The target was a DUF305 domain-containing protein from Eubacteriales, and this sequence may represent just one domain of it: MINDNEMLNYVLQNAEMGCNGISAVRKQLKDNRVDGVLCEQLIKYSKLYHCANTMLKRRGAEVHHVSPVTKAMTSYAANRDLKRDSSPSHIAEMMIKGNTMGVNKMARHMREYDGSDPQVTMLAKKMLDTEEENIGELKSYL

The site lay mostly on helices, and the starting design against it was a 75-residue minibinder: MSKAEKIAAEIFKALQDGDQDKVDDLIEENKDSDAITSVTEEDAKNFVNVILYLAKVQFEKGDSEVFAMFWKFAS

Backbone model:
Amino acid sequence: MINDNEMLNYVLQNAEMGCNGISAVRKQLKDNRVDGVLCEQLIKYSKLYHCANTMLKRRGAEVHHVSPVTKAMTSYAANRDLKRDSSPSHIAEMMIKGNTMGVNKMARHMREYDGSDPQVTMLAKKMLDTEEENIGELKSYL
Amino acid sequence: MSKAEKIAAEIFKALQDGDQDKVDDLIEENKDSDAITSVTEEDAKNFVNVILYLAKVQFEKGDSEVFAMFWKFAS
């Protein structure tokens, strides 16, 4: 069973990982046609992160951020992978893999969710819809 | 400091320095160490074990799989 505060933290962490993943990839890009769509997706994740963070703080709940180790390993992994293949198609494939794991985890959390705040439900659904939208956009670059 | 803590500290220092070759070397040098081989996803609840688990995953699965695994740790 997942309460309102736990769900908000799952949304926040998923959005934070979206930001971290896009930022790690974008650091390695030079003149790549995929950069524009990644920038737009970064903005969407940043807004979701901000909403979840604000709601947690207003509720007096603890915010559980993604660890600095995870961020550092993301950058390392992105650097290694992109050295081998930095094509837009490969970047799209990388991002779709990560986004799909995020969708699956979020969908499972929503099934276990037993909170009552409609704003939390709305944000969780928006997070899931955003992930699916982002996957669809990336498929255009495969 | 335990062996696991020493390995994790070295990897994290190399990550902070942006020294990609050093991170590669440290993972390769320690891939057969009990600290890395015995760590599980369930163990990855503290600073040291997260580093060791991600190093294990990097060695076993490669870069794009590590990227995908971040969703598991965040959600």

Target V69, M73 and Y76 formed a nonpolar strip leading to the charged R80 and D81, while binder helix 5 covered a neighboring surface around target M17, G98 and M101. All structures and binding effects here were computed predictions, not laboratory measurements.

## Variant 1: W71N

Binder W71, in helix 5, lay against target N14, M17, G18 and several residues from G98 to G102. Replacing it with asparagine was predicted to leave binding about unchanged, and the start remained the working design. N71 made no lasting contact, so the contacts did not explain why losing the ring cost so little.

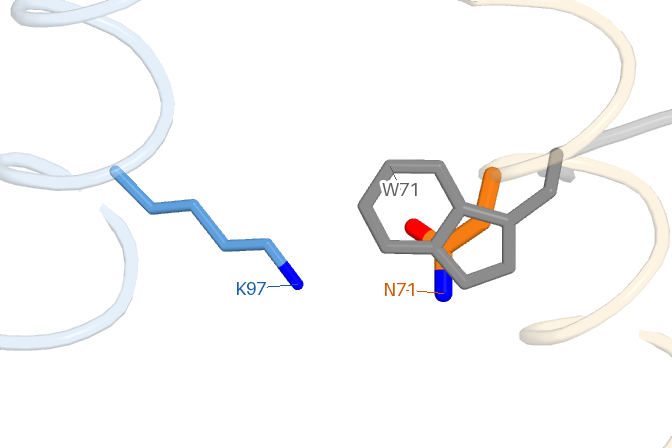
W71N near target K97, with the old binder overlaid on the new pose (old side chain gray, new orange, target residues blue). Throughout, dashed lines are the polar contacts of just the one model drawn; some don't hold up in repeat predictions, and the text doesn't count them.

## Variant 2: S75E

The binder's terminal S75 only brushed target Y10, Q13 and K105. Glutamate was predicted to weaken binding and was dropped. It formed a salt bridge with target K105 and a hydrogen bond to H109, but binder W71 lost its bond to the target G98 backbone. The new pairings may have pulled helix 5 out of position.

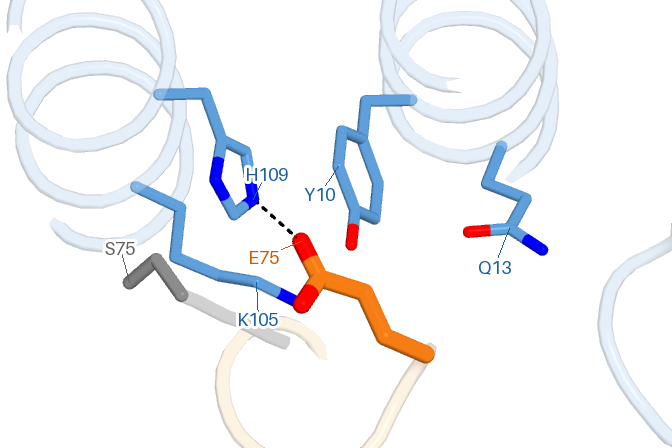
S75E with target Y10, Q13, K105 and H109, the old binder overlaid on the new pose.

## Variant 3: F47D

In binder helix 4, F47 rested on target V69. Aspartate was predicted to strengthen binding, and F47D entered the working design. D47 still touched V69 and added a hydrogen bond to target S67, suggesting that this end of the strip suited a short polar group.

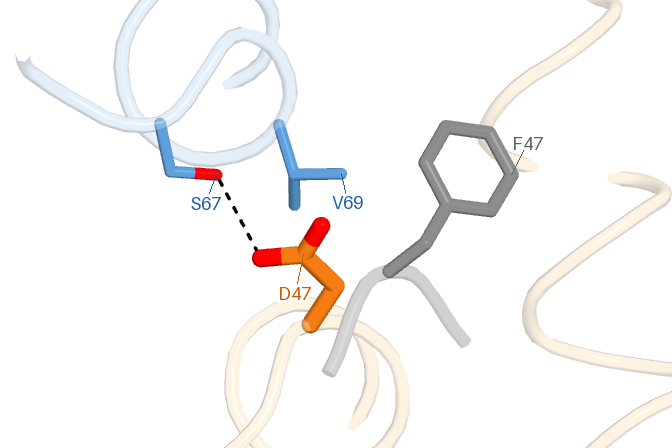
F47D beside target S67 and V69.

## Variant 4: A68M

Binder A68, in helix 5, sat against target K97 and M101. Predicted binding diminished with methionine, so alanine stayed. M68 reached no new partners, and binder E65 lost its salt bridge to target K97, perhaps because the longer side chain crowded the lysine.

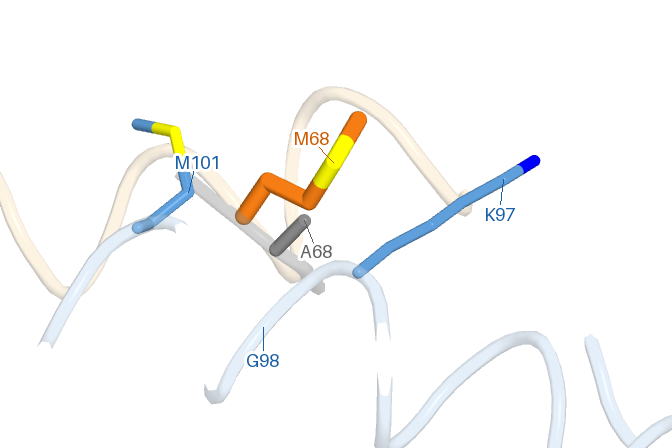
A68M with target K97, G98 and M101.

## Variant 5: D24W+A68Q

Binder D24, in helix 2, hydrogen-bonded to target Y76 and paired with R80, while binder A68 touched target K97 and M101. Together, the substitutions were predicted to weaken binding greatly and were discarded. W24 only leaned on R80, and Q68 only on K97. Losing aspartate's polar bonds was a plausible cause, though neither substitution was isolated.

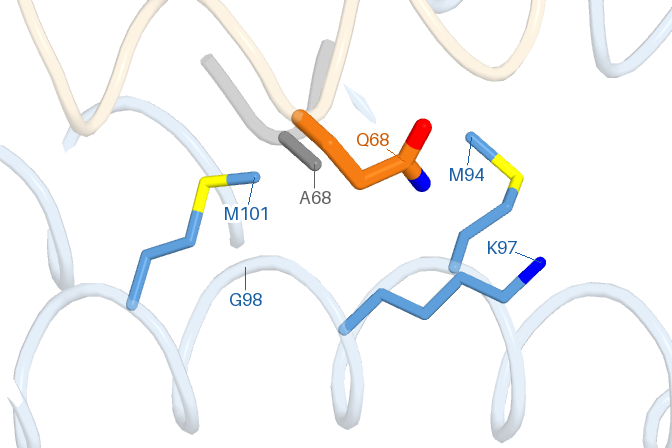
A68Q with target M94, K97, G98 and M101.

## Variant 6: I51Y

Binder I51, in helix 4, contacted target V69. With tyrosine, predicted binding diminished sharply, and isoleucine was retained. Y51 reached target M73 as well, but binder F12 lost target P68 and binder D47 lost V69. The ring probably took up too much room for its neighbors to settle.

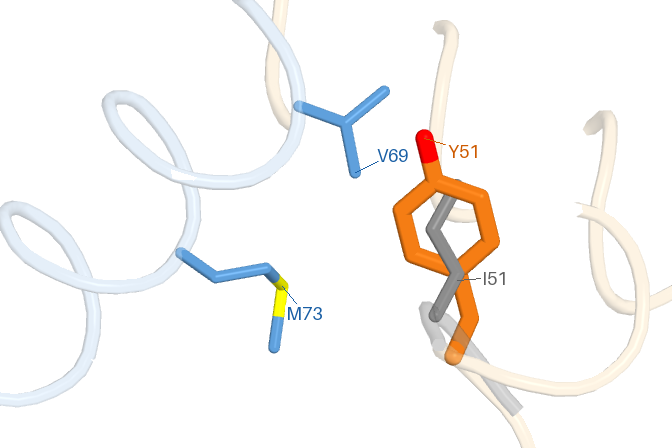
I51Y against target V69 and M73.

## Variant 7: D63P

At the start of binder helix 5, D63 touched target A77 and formed salt bridges with R80 and R84, but also sat near the negatively charged D81. Proline was predicted to boost binding and was carried forward. P63 touched all four, while binder Q20 and D21 gained bonds to target R80, and binder Q58 to target Y76. Relief of charge repulsion likely helped, and proline often suits a helix's first turn.

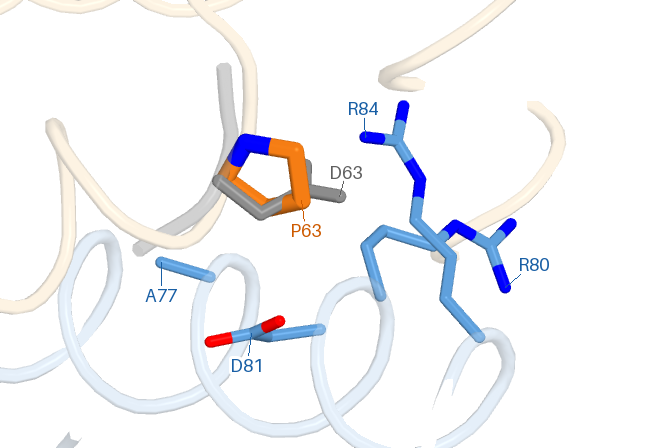
D63P among target A77, R80, D81 and R84.

## Variant 8: L15F+D24R

Binder L15, in helix 1, covered target A72, M73 and Y76, and binder D24 bonded to target Y76 and R80. This pair was predicted to diminish binding severely and was not kept. F15 lost A72, R24 had no stable partner, and binder D21 lost its salt bridge to R80. Repulsion between the arginines may have contributed, although the two substitutions were confounded.

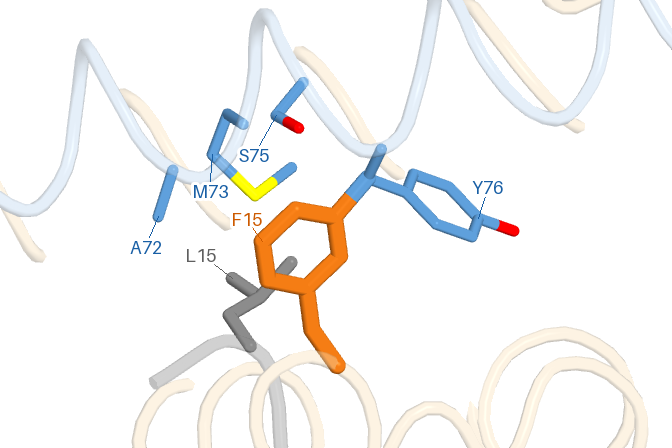
L15F with target A72, M73, S75 and Y76.

## Variant 9: Q58I

From binder helix 4, Q58 both touched and hydrogen-bonded to target Y76. Isoleucine weakened predicted binding, so glutamine stayed. I58 still met the tyrosine, but its hydrocarbon side chain could not supply the hydrogen bond, which probably accounted for the loss.

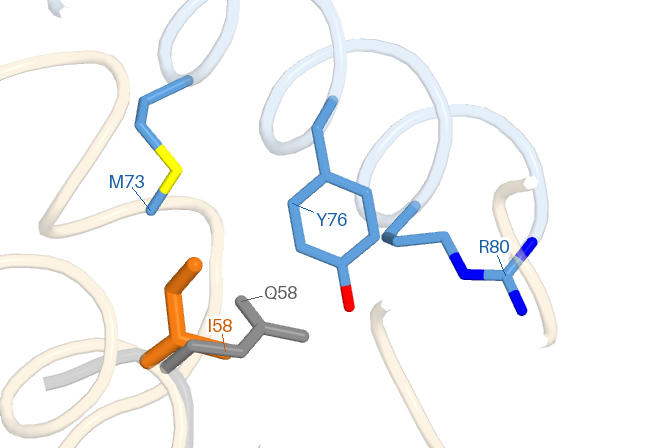
Q58I near target M73, Y76 and R80.

## Variant 10: F12I+L54R

Binder F12, in helix 1, lay over target P68 and V69, and binder L54, in helix 4, met target M73. The prediction was for much weaker binding, and both substitutions were rejected. I12 kept only V69, while R54 stayed against M73. Reduced coverage, a charge on a nonpolar surface, or both could have been responsible.

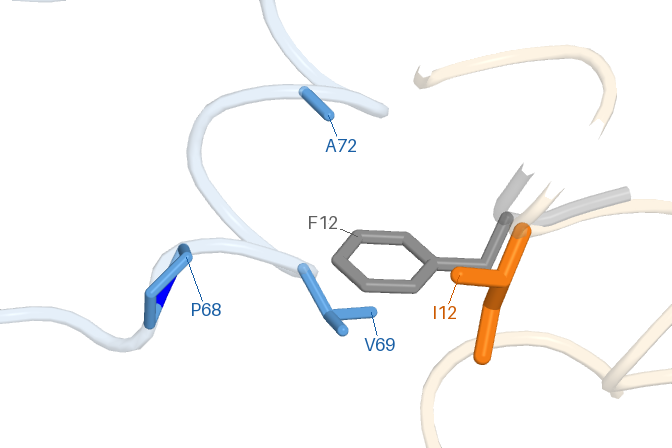
F12I with target P68, V69 and A72.

## Variant 11: F67N

Binder F67, in helix 5, nestled among target G21, V25, T74, A78, M94 and M95. Asparagine was predicted to weaken binding and was set aside. N67 instead touched target A77 and hydrogen-bonded to D81, apparently poor compensation for vacating a largely hydrophobic pocket.

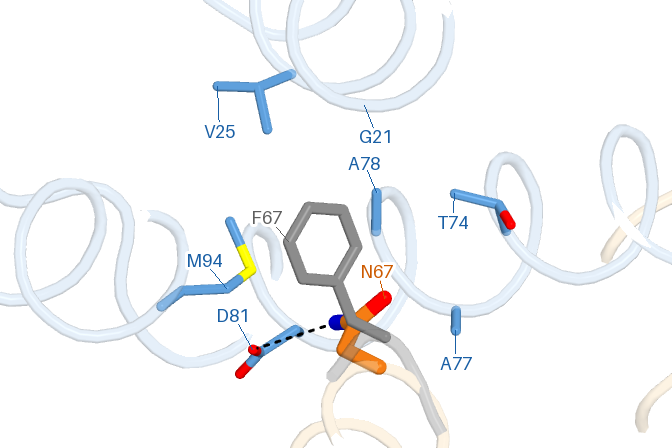
F67N with target G21, V25, T74, A77, A78, D81 and M94.

## Variant 12: D21L+V66K

Binder D21, in helix 2, formed a salt bridge with target R80, and binder V66, in helix 5, rested on target A77. Changing both was predicted to diminish binding greatly, leaving the working design as it was. L21 had no lasting contact, K66 hardly reached A77, and binder P63 lost A77 too. Either the missing charge pair or the looser packing could have mattered.

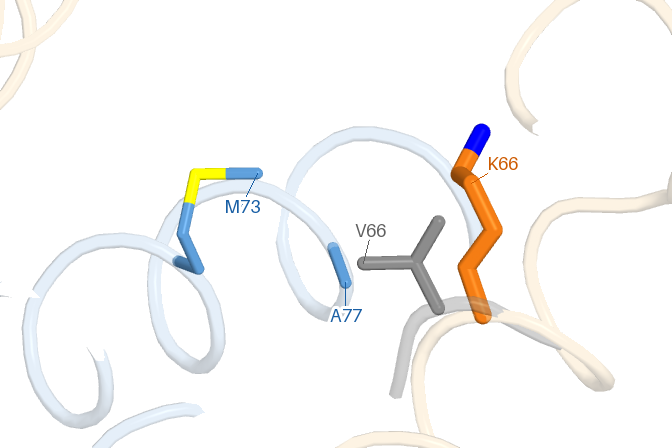
V66K near target M73 and A77.

## Variant 13: L15F

This time binder L15, which touched target A72, M73 and Y76, was changed alone. Predicted binding weakened, and leucine stayed. F15 kept all three partners, so the contacts gave no clear explanation, though the rigid ring may have fitted less well. The larger loss in variant 8 suggested that D24R had added its own penalty.

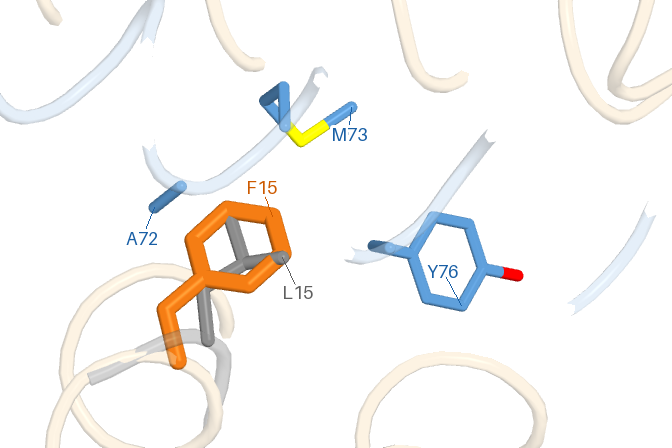
L15F against target A72, M73 and Y76.

## Variant 14: D24E

Binder D24 engaged target Y76 through packing and a hydrogen bond, and R80 through a salt bridge. Glutamate, one methylene longer, was predicted to diminish binding and was dropped. E24 retained only the salt bridge, implying that aspartate's length mattered for engaging both partners.

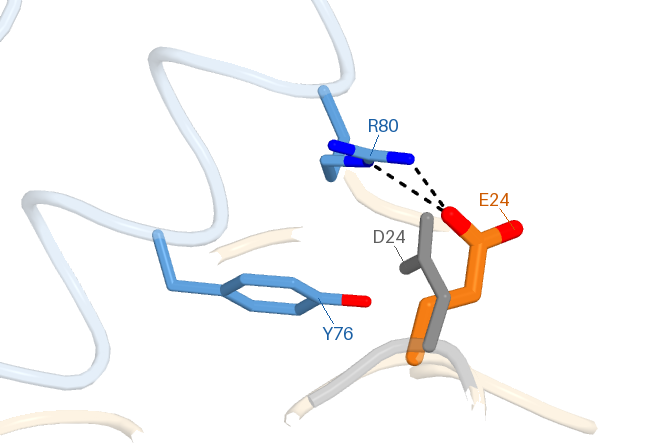
D24E with target Y76 and R80.

## Variant 15: Q20Y

In binder helix 2, Q20 touched target Y76 and N79, and its backbone hydrogen-bonded to R80. Tyrosine was predicted to strengthen binding and joined the working design. Y20 preserved those interactions and added target S75, so its broad ring probably covered the target helix more fully.

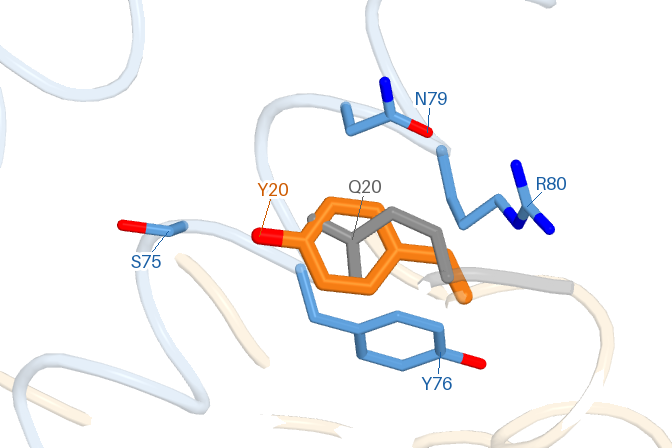
Q20Y beside target S75, Y76, N79 and R80.

## Variant 16: F70A+F73L

In binder helix 5, F70 pressed on target M17, T70 and T74, while binder F73 just grazed target K105. The pair was predicted to boost binding greatly, and both were adopted. A70 made only glancing contact and L73 nothing persistent. Elsewhere, binder F67 reached target G98, and binder S64 and W71 gained hydrogen bonds to target K97 and N14, respectively. Removing bulk may have let the helix seat better, but neither substitution could be credited alone.

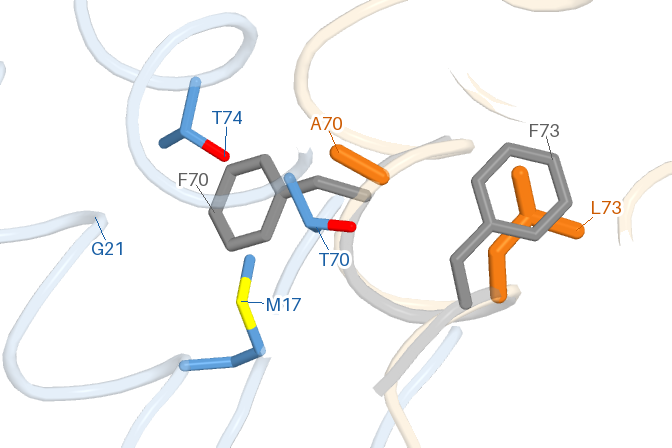
F70A+F73L with target M17, G21, T70 and T74.

## Variant 17: S64E+K72Y

Also in helix 5, binder S64 hydrogen-bonded to target K97, and binder K72 touched target M101 and bonded to K105 through its backbone. Predicted binding held about level, and the pair was not taken up. E64 formed a salt bridge with K97, and Y72 added a hydrogen bond to target R108. However, E64 also approached the acidic target D81 and E93, possibly cancelling those gains.

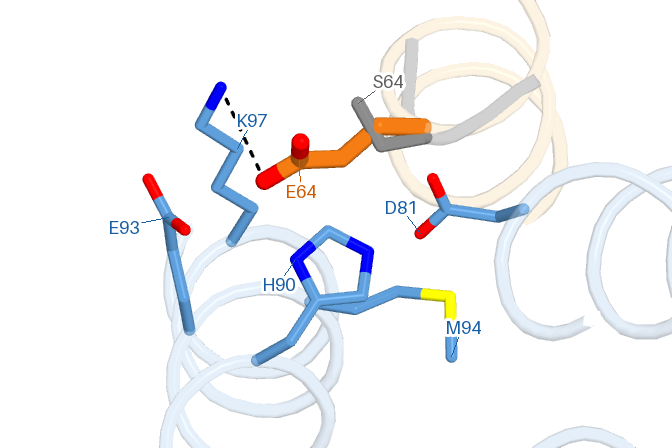
S64E among target D81, H90, E93, M94 and K97.

## Variant 18: I51A

Binder I51 still lay against target V69. Alanine was predicted to make little difference, so isoleucine remained. A51 scarcely reached V69. Taken with I51Y, this suggested that avoiding excess bulk mattered more here than the contact itself.

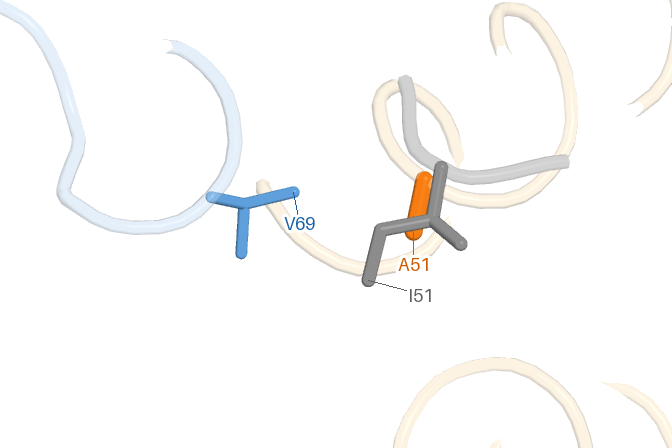
I51A beside target V69.

## The final design and what the target favored

The best design carried Q20Y+F47D+D63P+F70A+F73L and was predicted to bind far more strongly than the start: MSKAEKIAAEIFKALQDGDYDKVDDLIEENKDSDAITSVTEEDAKNDVNVILYLAKVQFEKGPSEVFAMAWKLAS

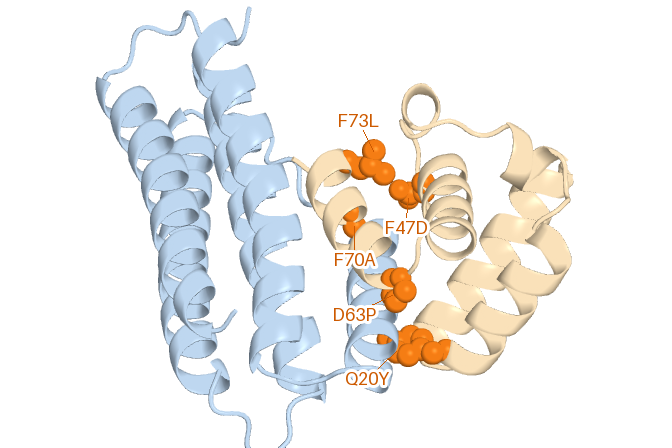
The final complex, with the target pale blue, the binder pale orange and side chains differing from the start as orange spheres.

Along the target's V69 and M73 strip, the predictions favored nonpolar binder residues of fitting size: leucine at 15, isoleucine or alanine at 51, and probably F12 and L54, which were only changed together. At the strip's end, they preferred binder D47 facing target S67.

Around target Y76 and R80, they favored an aromatic at binder position 20 and well-placed polar groups from D24 and Q58, with support for D21 and V66 coming only from a paired substitution. Proline was preferred to aspartate at binder 63, beside target D81.

Further along binder helix 5, the favored arrangement was a hydrophobic ring at 67, a small residue at 68, and the slimmer A70 and L73 combination. W71 appeared replaceable despite its extensive contacts. Overall, the predictions argued against bulkier side chains at binder 15, 51 and 68, lengthening D24, making 67 polar, and assuming that an extra salt bridge would help.